Substitutions in a minibinder against a Tritrichomonadida bromodomain protein

The target is a bromodomain-containing protein from Tritrichomonadida.

Target sequence: MKLFCFFRKWSTFNPFHSKSDHKTMNNRINMPHTELCRDQFYHICQDIVQQIVGTDGAAVFFKPVDPVQDGAPDYYQVIVNPMCLFTIQDKLDKKLYNSPEEFINDMNQIFINAKHYNNSAHPIYKSADELANKFAHLATRLPHKIAEGGLNDGLQRQVELRLLRYRLNKTTHL

Starting binder sequence: MKKEIEKKLRQFAKQIKKYRKILEENGALDGNNLKNSAIDAAYGIYQYFKKQYKKAEEELKELE

Structure prediction before any mutation:
């Protein structure tokens, strides 16, 4: 697979990083999150969901809560925006996400619901907290935006436009 | 790459083997006898990783 999508700036976690100009000499583009093509976006989302589902403690979040079988009779009175990993996987299979934010919101909704319904001492709350941290780390692979159309010929120009938008957002709204 | 897909296949096979054993021990491998939420979740995850394995296997065949 050709990588037309820019990597997250991993050097921000490099213990030897001094923000020196001589580290910008290679062919890598020193940018925060950039656009990815639709296929690469779905590939990353799929990999993230697979890793979360395969993590110890994730099983309770896989299917929708059944108030009877799960002993949670008031669940759907307390939780107004239910979400589970099966639903997210189904949305990935059907290509229903149109932005990284939509995917991130669905994933976080799982953990928000669990921390809302359960007290902080409950094993489900603790699992949700651990999975939320794991997801936040994995989500750093996601771009700000899904690219529109073919980007191969215009990739450098789009990188420059994304950098400008990032700088404007960082310097406060004008 | 072919190597990334092969790594995923091994990871999925590990998950499939884990949940197959749980389901066999409870007579639930065919989706019958889903007698509590733990076994029901195990069946769902078993089916999930079987589907993911099949998708990755198809991707690998396209590269070969």

Every structure and outcome here comes from comparing computed interfaces, not from measurement.

The starting binder is the first template. One variant puts asparagine in place of its Phe49, which lies against the target's Val53 and Gly54, and isoleucine in place of its Gln52, which hydrogen-bonds to the target's Gln50. Both are on the binder's second helix. The change seems to hurt predicted binding greatly. No reliable pose emerges, but a small amide is probably a poor cover for that nonpolar patch.

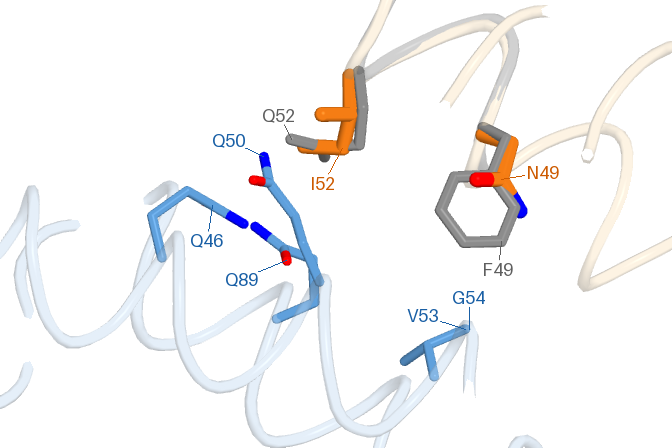
Asparagine at binder position 49 and isoleucine at 52, overlaid on the template's pose near target Gln50, Val53 and Gly54, with old side chains gray, new ones orange and target residues blue. These views use one predicted model apiece and draw its polar contacts as dashes; the text counts only contacts that most of the models share.

Next come isoleucine in place of Tyr48 and histidine in place of Gln52. Tyr48, also on the second helix, rests on the target's Val53, Phe62 and Gln89 and hydrogen-bonds to Gln89. Against the template, this variant ranks far lower for predicted binding. Its placement is uncertain, though isoleucine offers neither tyrosine's reach nor its hydroxyl.

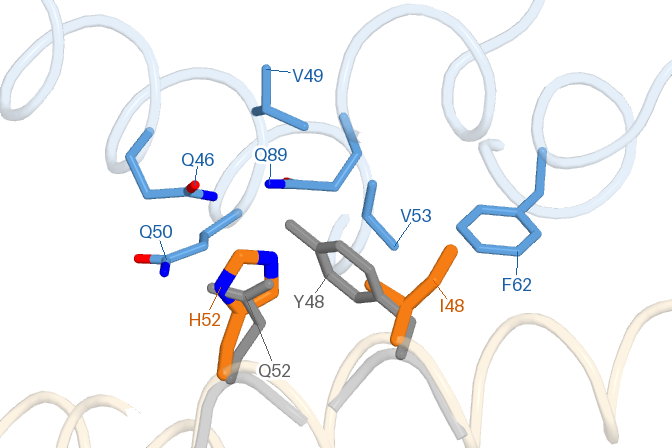
Isoleucine at 48 and histidine at 52, overlaid on the template's pose near target Gln50, Phe62 and Gln89.

Now phenylalanine stands in place of both Tyr48 and Gln52, the binder's hydrogen-bond partners for the target's Gln89 and Gln50. The expected result is a much looser binder, with no dependable pose. Position 48 keeps its ring, so the missing hydrogen bonds may matter, but the two substitutions cannot be separated.

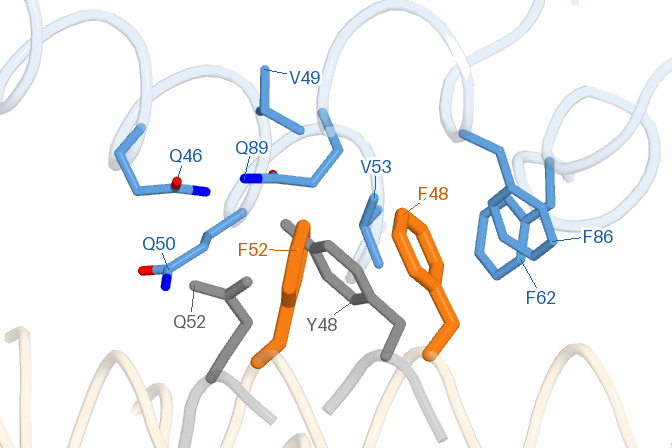
Phenylalanine at 48 and 52, near target Gln50, Phe62 and Gln89.

Another variant has glycine in place of Ala41, which grazes the target's Ala59, and leucine in place of Ile45, which sits on the target's Val53, Ala59 and Phe62. Predicted binding is weaker than the template's, and the pose is unresolved. Glycine may destabilize the second helix, or leucine's different branching may fit the patch poorly.

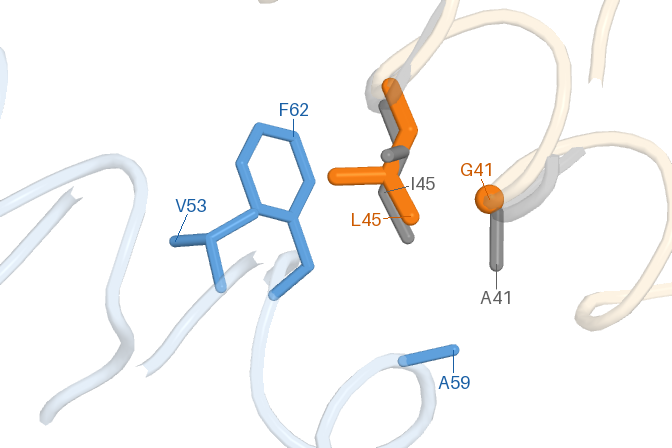
Glycine at 41 and leucine at 45, overlaid on the template's pose near target Val53, Ala59 and Phe62.

Consider proline in place of Phe12, a first-helix residue lying against the target's Gln50, with glutamine in place of Tyr48, the partner of the target's Val53, Phe62 and Gln89. The pair seems to do great harm to modelled binding. No trustworthy pose results. Two aromatic rings are gone, and proline probably disrupts the helix.

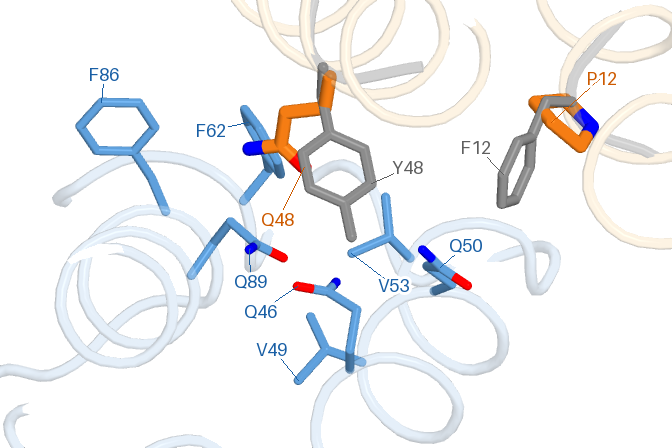
Proline at 12 and glutamine at 48, overlaid on the template's pose near target Gln50, Phe62 and Gln89.

The next variant has valine in place of Ile45, over the target's Val53, Ala59 and Phe62, and tryptophan in place of Gln52, opposite the target's Gln50. It ranks far above the template for predicted binding. The binder shifts, with Val45 keeping all three contacts and Trp52 settling against the target's Gln46. The binder's Tyr48 gains a hydrogen bond to Gln46 and contact with Gln50. The pair perhaps lets the helix seat more closely, though neither substitution can be credited alone. This variant becomes the template, carrying both forward.

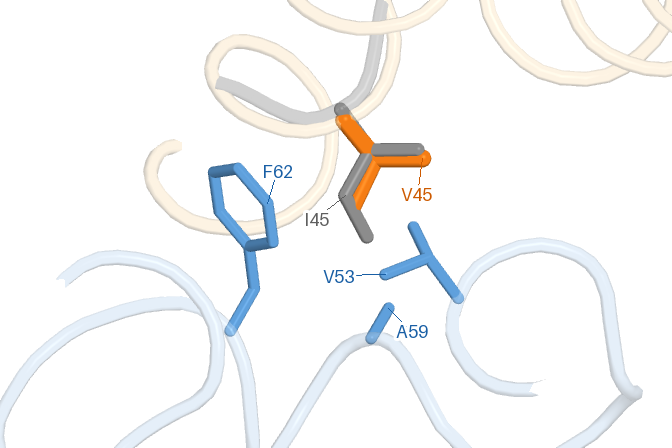
Valine at 45 near target Val53, Ala59 and Phe62, with the earlier binder overlaid on the variant's pose.

Now take alanine in place of Met1, at the binder's tip, and methionine in place of Lys8, on its first helix. Neither old residue touches the target consistently. The variant is predicted to bind much more loosely, and its pose is unsettled. The contacts do not explain this.

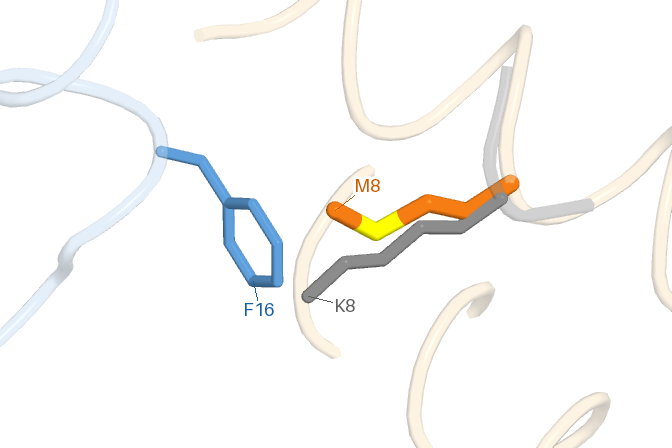
Methionine at 8, overlaid on the template's pose, with target Phe16.

Alanine in place of Phe12 comes with arginine in place of Lys35. Phe12 leans on the target's Gln50, while Lys35, in a loop, only brushes the target's Gln69. Computed binding is far weaker than the template's, with no clear pose. Losing the ring seems the likelier cause, since arginine preserves the charge at a peripheral site.

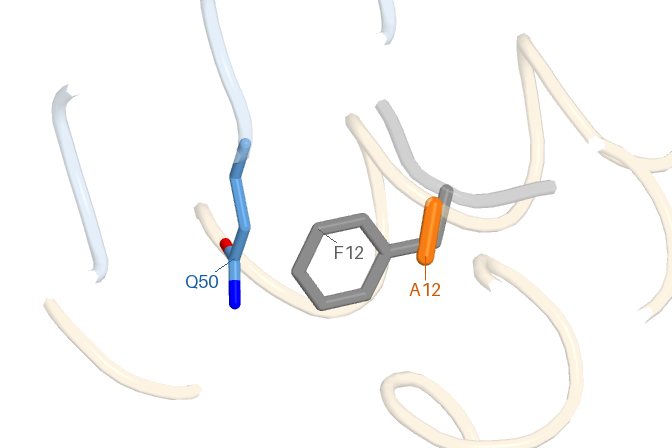
Alanine at 12, beside target Gln50.

The following variant has tyrosine in place of Phe12, against the target's Gln50, and glutamate in place of Lys18, a first-helix residue salt-bridged to the target's Asp56. These substitutions seem to damage predicted binding badly. The pose is uncertain. Glutamate would repel Asp56, and tyrosine's hydroxyl may also be hard to accommodate.

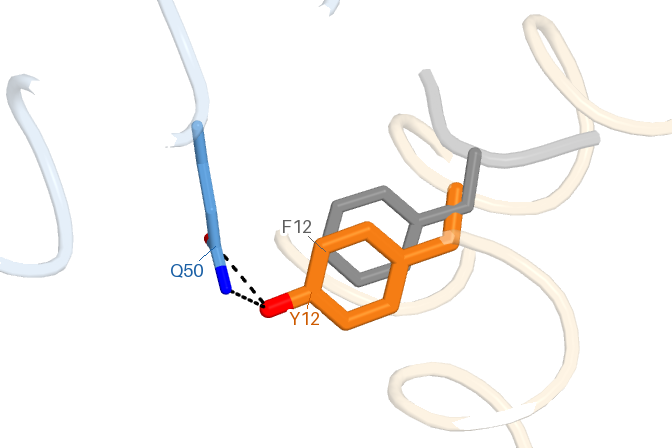
Tyrosine at 12, beside target Gln50.

Methionine now goes in place of both Gln11 and Gly44. Gln11, on the first helix, has no lasting target contact, and Gly44, on the second, scarcely reaches the target's Phe62 and Lys63. The variant ranks above the template for predicted binding. Met11 meets the target's Gln50, and Met44 spreads over its Phe62, Lys63 and Phe86. As the pose shifts, the binder's Ser37 gains a hydrogen bond to Lys63 and its Asp40 presses against that lysine. The flexible, nonpolar side chains probably fill unused space. Both stay, and this is the new template.

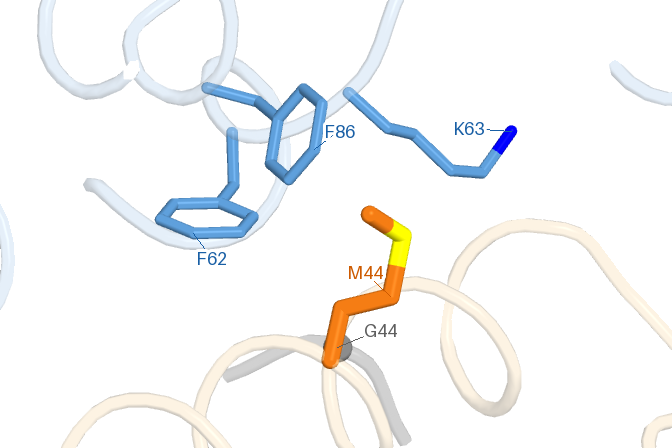
Methionine at 44, near target Phe62, Lys63 and Phe86.

Next are glutamine in place of Phe12, on the target's Gln50, and lysine in place of Val45, on its Val53, Ala59 and Phe62. Binding is expected to be much looser. Gln12 hydrogen-bonds to Gln50, and Lys45 to the backbone of the target's Thr55, but Lys45 keeps only Phe62 of the old patch. The binder moves. Its Trp52 reaches the target's Gln89, while its Gln15 and Tyr19 lose the target's Gly54 and Ala59, respectively. New hydrogen bonds apparently do not repay the lost packing.

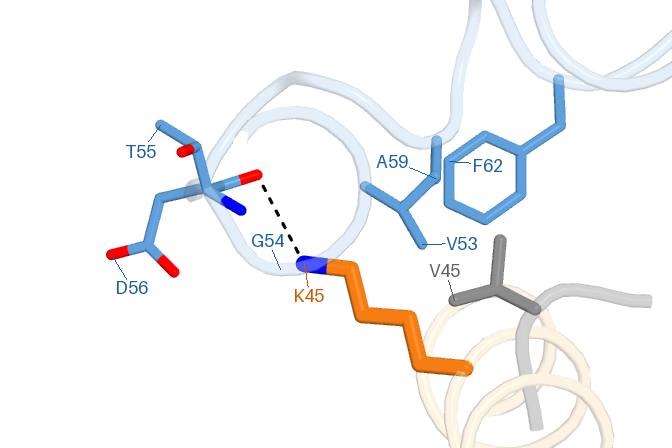
Lysine at 45, near target Val53, Thr55, Ala59 and Phe62.

Another variant puts tyrosine in place of Lys8, which now skims the target's His43, Asp47 and Gln50, and valine in place of Phe12, which rests on Gln50. Modelled binding is far weaker than the template's. Tyr8 hydrogen-bonds to Gln50 and lies against it and the target's Leu3 and Phe4, an end of the chain that other binder residues also pick up. However, Val12 makes no consistent contact, and the binder's Met11 loses Gln50. The added contacts seem a poor trade for the original ones.

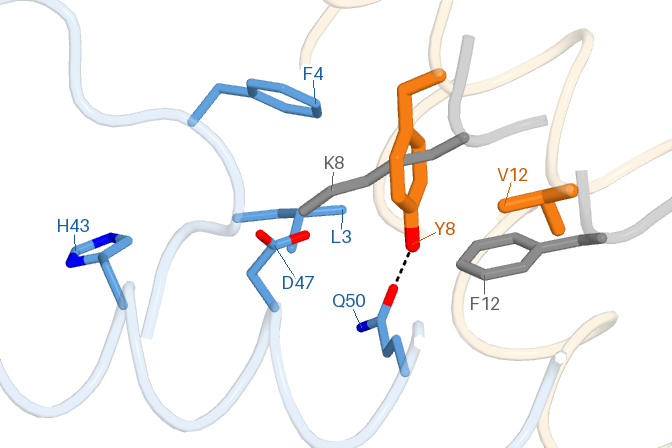
Tyrosine at 8 and valine at 12, near target Leu3, Phe4 and Gln50.

Isoleucine in place of Met1, which stays clear of the target, accompanies tyrosine in place of Phe49, which covers the target's Val53 and Gly54. The change seems to hurt predicted binding severely. Ile1 also stays clear, while Tyr49 keeps both contacts and adds hydrogen bonds to the backbone of the target's Gln50 and Gly54. The contacts alone do not account for the loss; burying a hydroxyl may cost more than those bonds return.

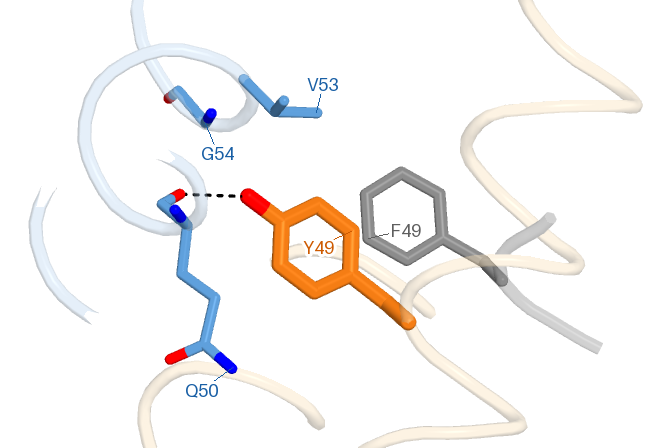
Tyrosine at 49, near target Gln50, Val53 and Gly54.

Now come lysine in place of Phe12, against the target's Gln50, and phenylalanine in place of Tyr48. In this template Tyr48 hydrogen-bonds to the target's Gln46 and Gln89 and contacts its Gln50, Val53 and Phe62. The variant ranks far lower for predicted binding and has no reliable pose. Either the lost ring at 12 or the lost hydroxyl at 48 could be responsible.

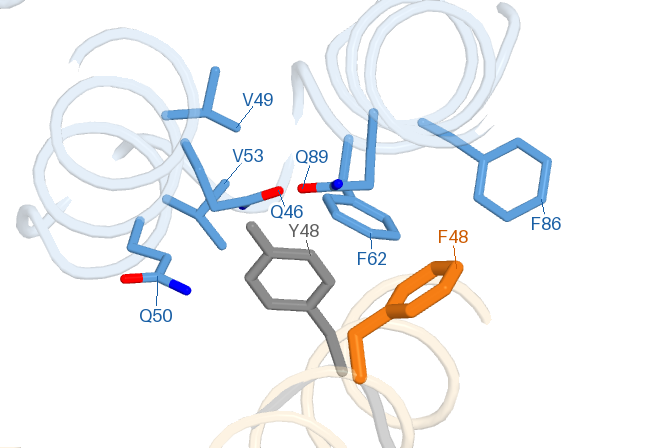
Phenylalanine at 48, overlaid on the template's pose near target Gln46, Phe62 and Gln89.

The next variant has glutamine in place of Tyr48 and arginine in place of Phe49, neighbors that together cover the target's Val53, Gly54 and Phe62. A much looser binder is predicted, without a settled pose. Polar side chains presumably cannot stand in for two rings on this nonpolar surface.

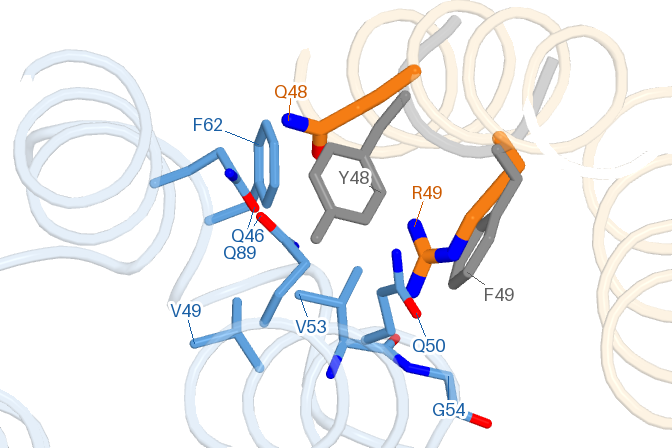
Glutamine at 48 and arginine at 49, overlaid on the template's pose near target Val53, Gly54 and Phe62.

Take glutamate in place of Lys8, lightly touching the target's His43, Asp47 and Gln50, and tryptophan in place of Asp40, the second-helix residue salt-bridged to the target's Lys63. Computed binding is far weaker than the template's, and the pose is doubtful. Glutamate may repel Asp47, while tryptophan brings bulk and no charge to complement Lys63.

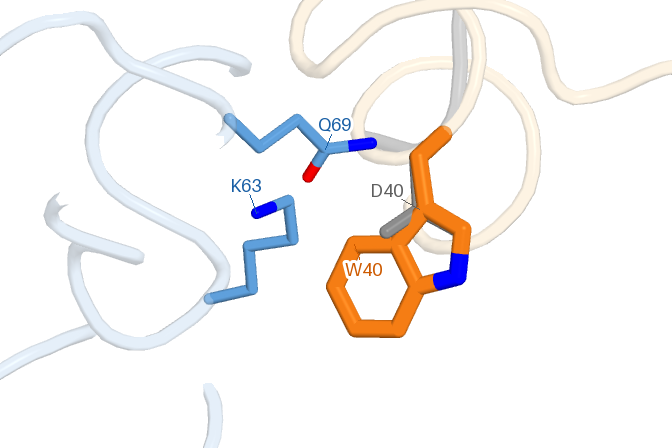
Tryptophan at 40, overlaid on the template's pose near target Lys63 and Gln69.

Glutamate in place of Asp40, the partner of the target's Lys63, is paired with glutamine in place of Trp52, which lies on the target's Gln46 and Gln50. The change seems to do little to predicted binding, and the template stays. Glu40 still touches Lys63 but loses the salt bridge. Gln52 contacts and hydrogen-bonds to Gln50, and the binder's Lys8 gains a bond to Gln50 as its Tyr48 loses contact there. Gains and losses may cancel, and tryptophan appears dispensable in this setting.

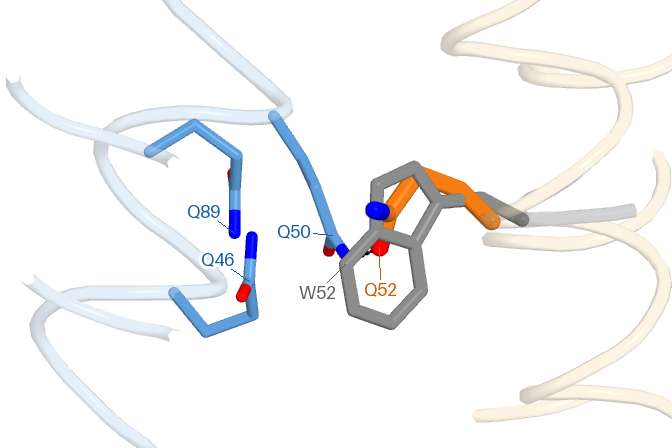
Glutamine at 52, near target Gln46, Gln50 and Gln89.

Next, lysine goes in place of Tyr19, a first-helix residue on the target's Ala59, and asparagine in place of Met44, on its Phe62, Lys63 and Phe86. The variant ranks below the template for predicted binding. Lys19 makes no steady contact, and Asn44 falls short of Phe86. The binder's Ala41 now meets Ala59, but its Ser37 loses the bond to Lys63 and its Val45 leaves Phe62. Reduced nonpolar coverage is the likely cause.

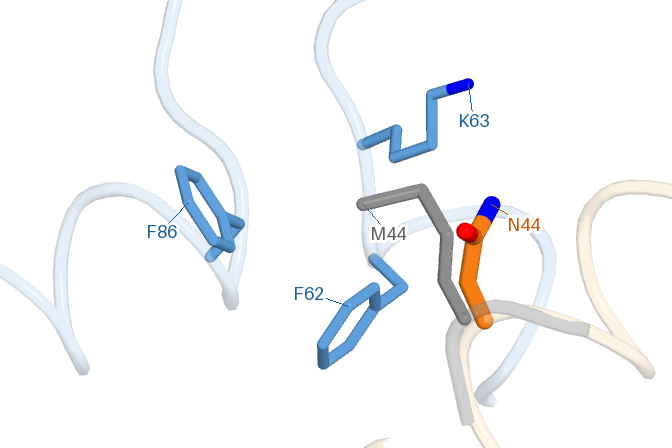
Asparagine at 44, near target Phe62, Lys63 and Phe86.

Tyrosine now stands in place of both Asn36, a loop residue grazing the target's Gln69, and Trp52, on the target's Gln46 and Gln50. Binding is expected to be much looser. Tyr36 still only grazes Gln69. Tyr52 keeps Gln46, gives up Gln50, and hydrogen-bonds to the target's Gln89 and Asp93. Leaving Gln50 may matter, since glutamine and tryptophan both reach it in this template, but the contacts do not clearly explain so large a drop.

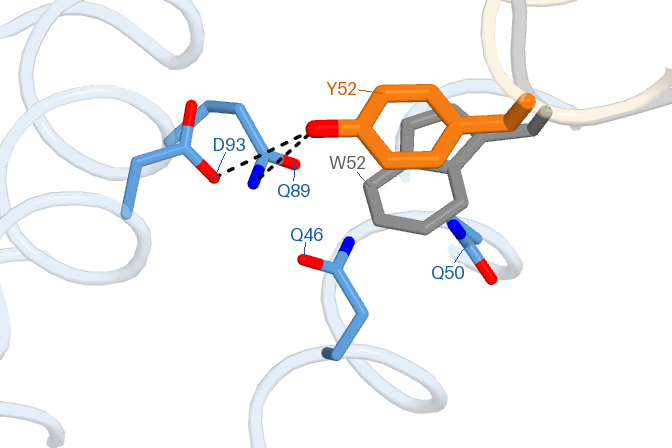
Tyrosine at 52, near target Gln46, Gln50, Gln89 and Asp93.

The best design overall is the template carrying Met11, Met44, Val45 and Trp52. It is predicted to bind far better than the starting binder, with a confidently modelled interface.

Final binder sequence: MKKEIEKKLRMFAKQIKKYRKILEENGALDGNNLKNSAIDAAYMVYQYFKKWYKKAEEELKELE

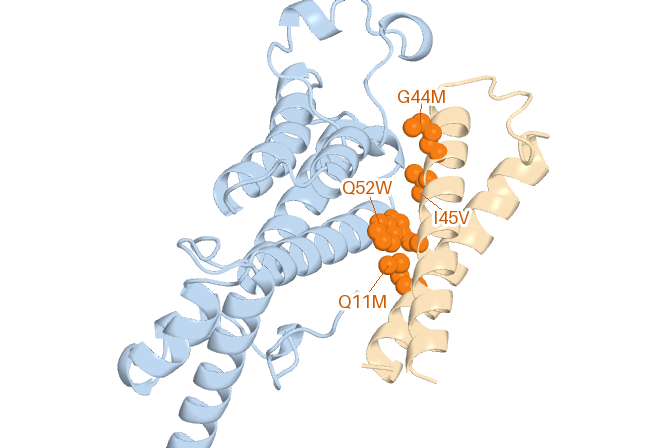
The final complex, with the target pale blue, the binder pale orange and the side chains that differ from the start as orange spheres.

The predictions favor a binder that covers the target's Val53, Gly54, Ala59, Phe62 and Phe86 with well-fitted nonpolar side chains: a long, flexible one at binder position 44, a small, branched one at 45, and phenylalanine at 49. They favor tyrosine at 48, whose ring packs while its hydroxyl can bond to the target's Gln46 and Gln89. The target's Gln50 is covered by the binder's Phe12 and Met11, along with tryptophan or glutamine at 52. Around this center, the binder's Gln15 bonds to the backbone of the target's Gly54, Tyr19 covers Ala59, and Ser37 bonds to Lys63 and Asp70. The favored charges are complementary, with the binder's Lys18, Asp40 and Lys51 facing the target's Asp56, Lys63 and Asp93.

The predictions disfavor replacing Phe12, Tyr48 or Phe49, even with similar rings, as well as putting charge on the nonpolar patch, facing like charges toward each other, or trading packing for extra hydrogen bonds. Because every variant changes two residues, these preferences are inferences from pairs.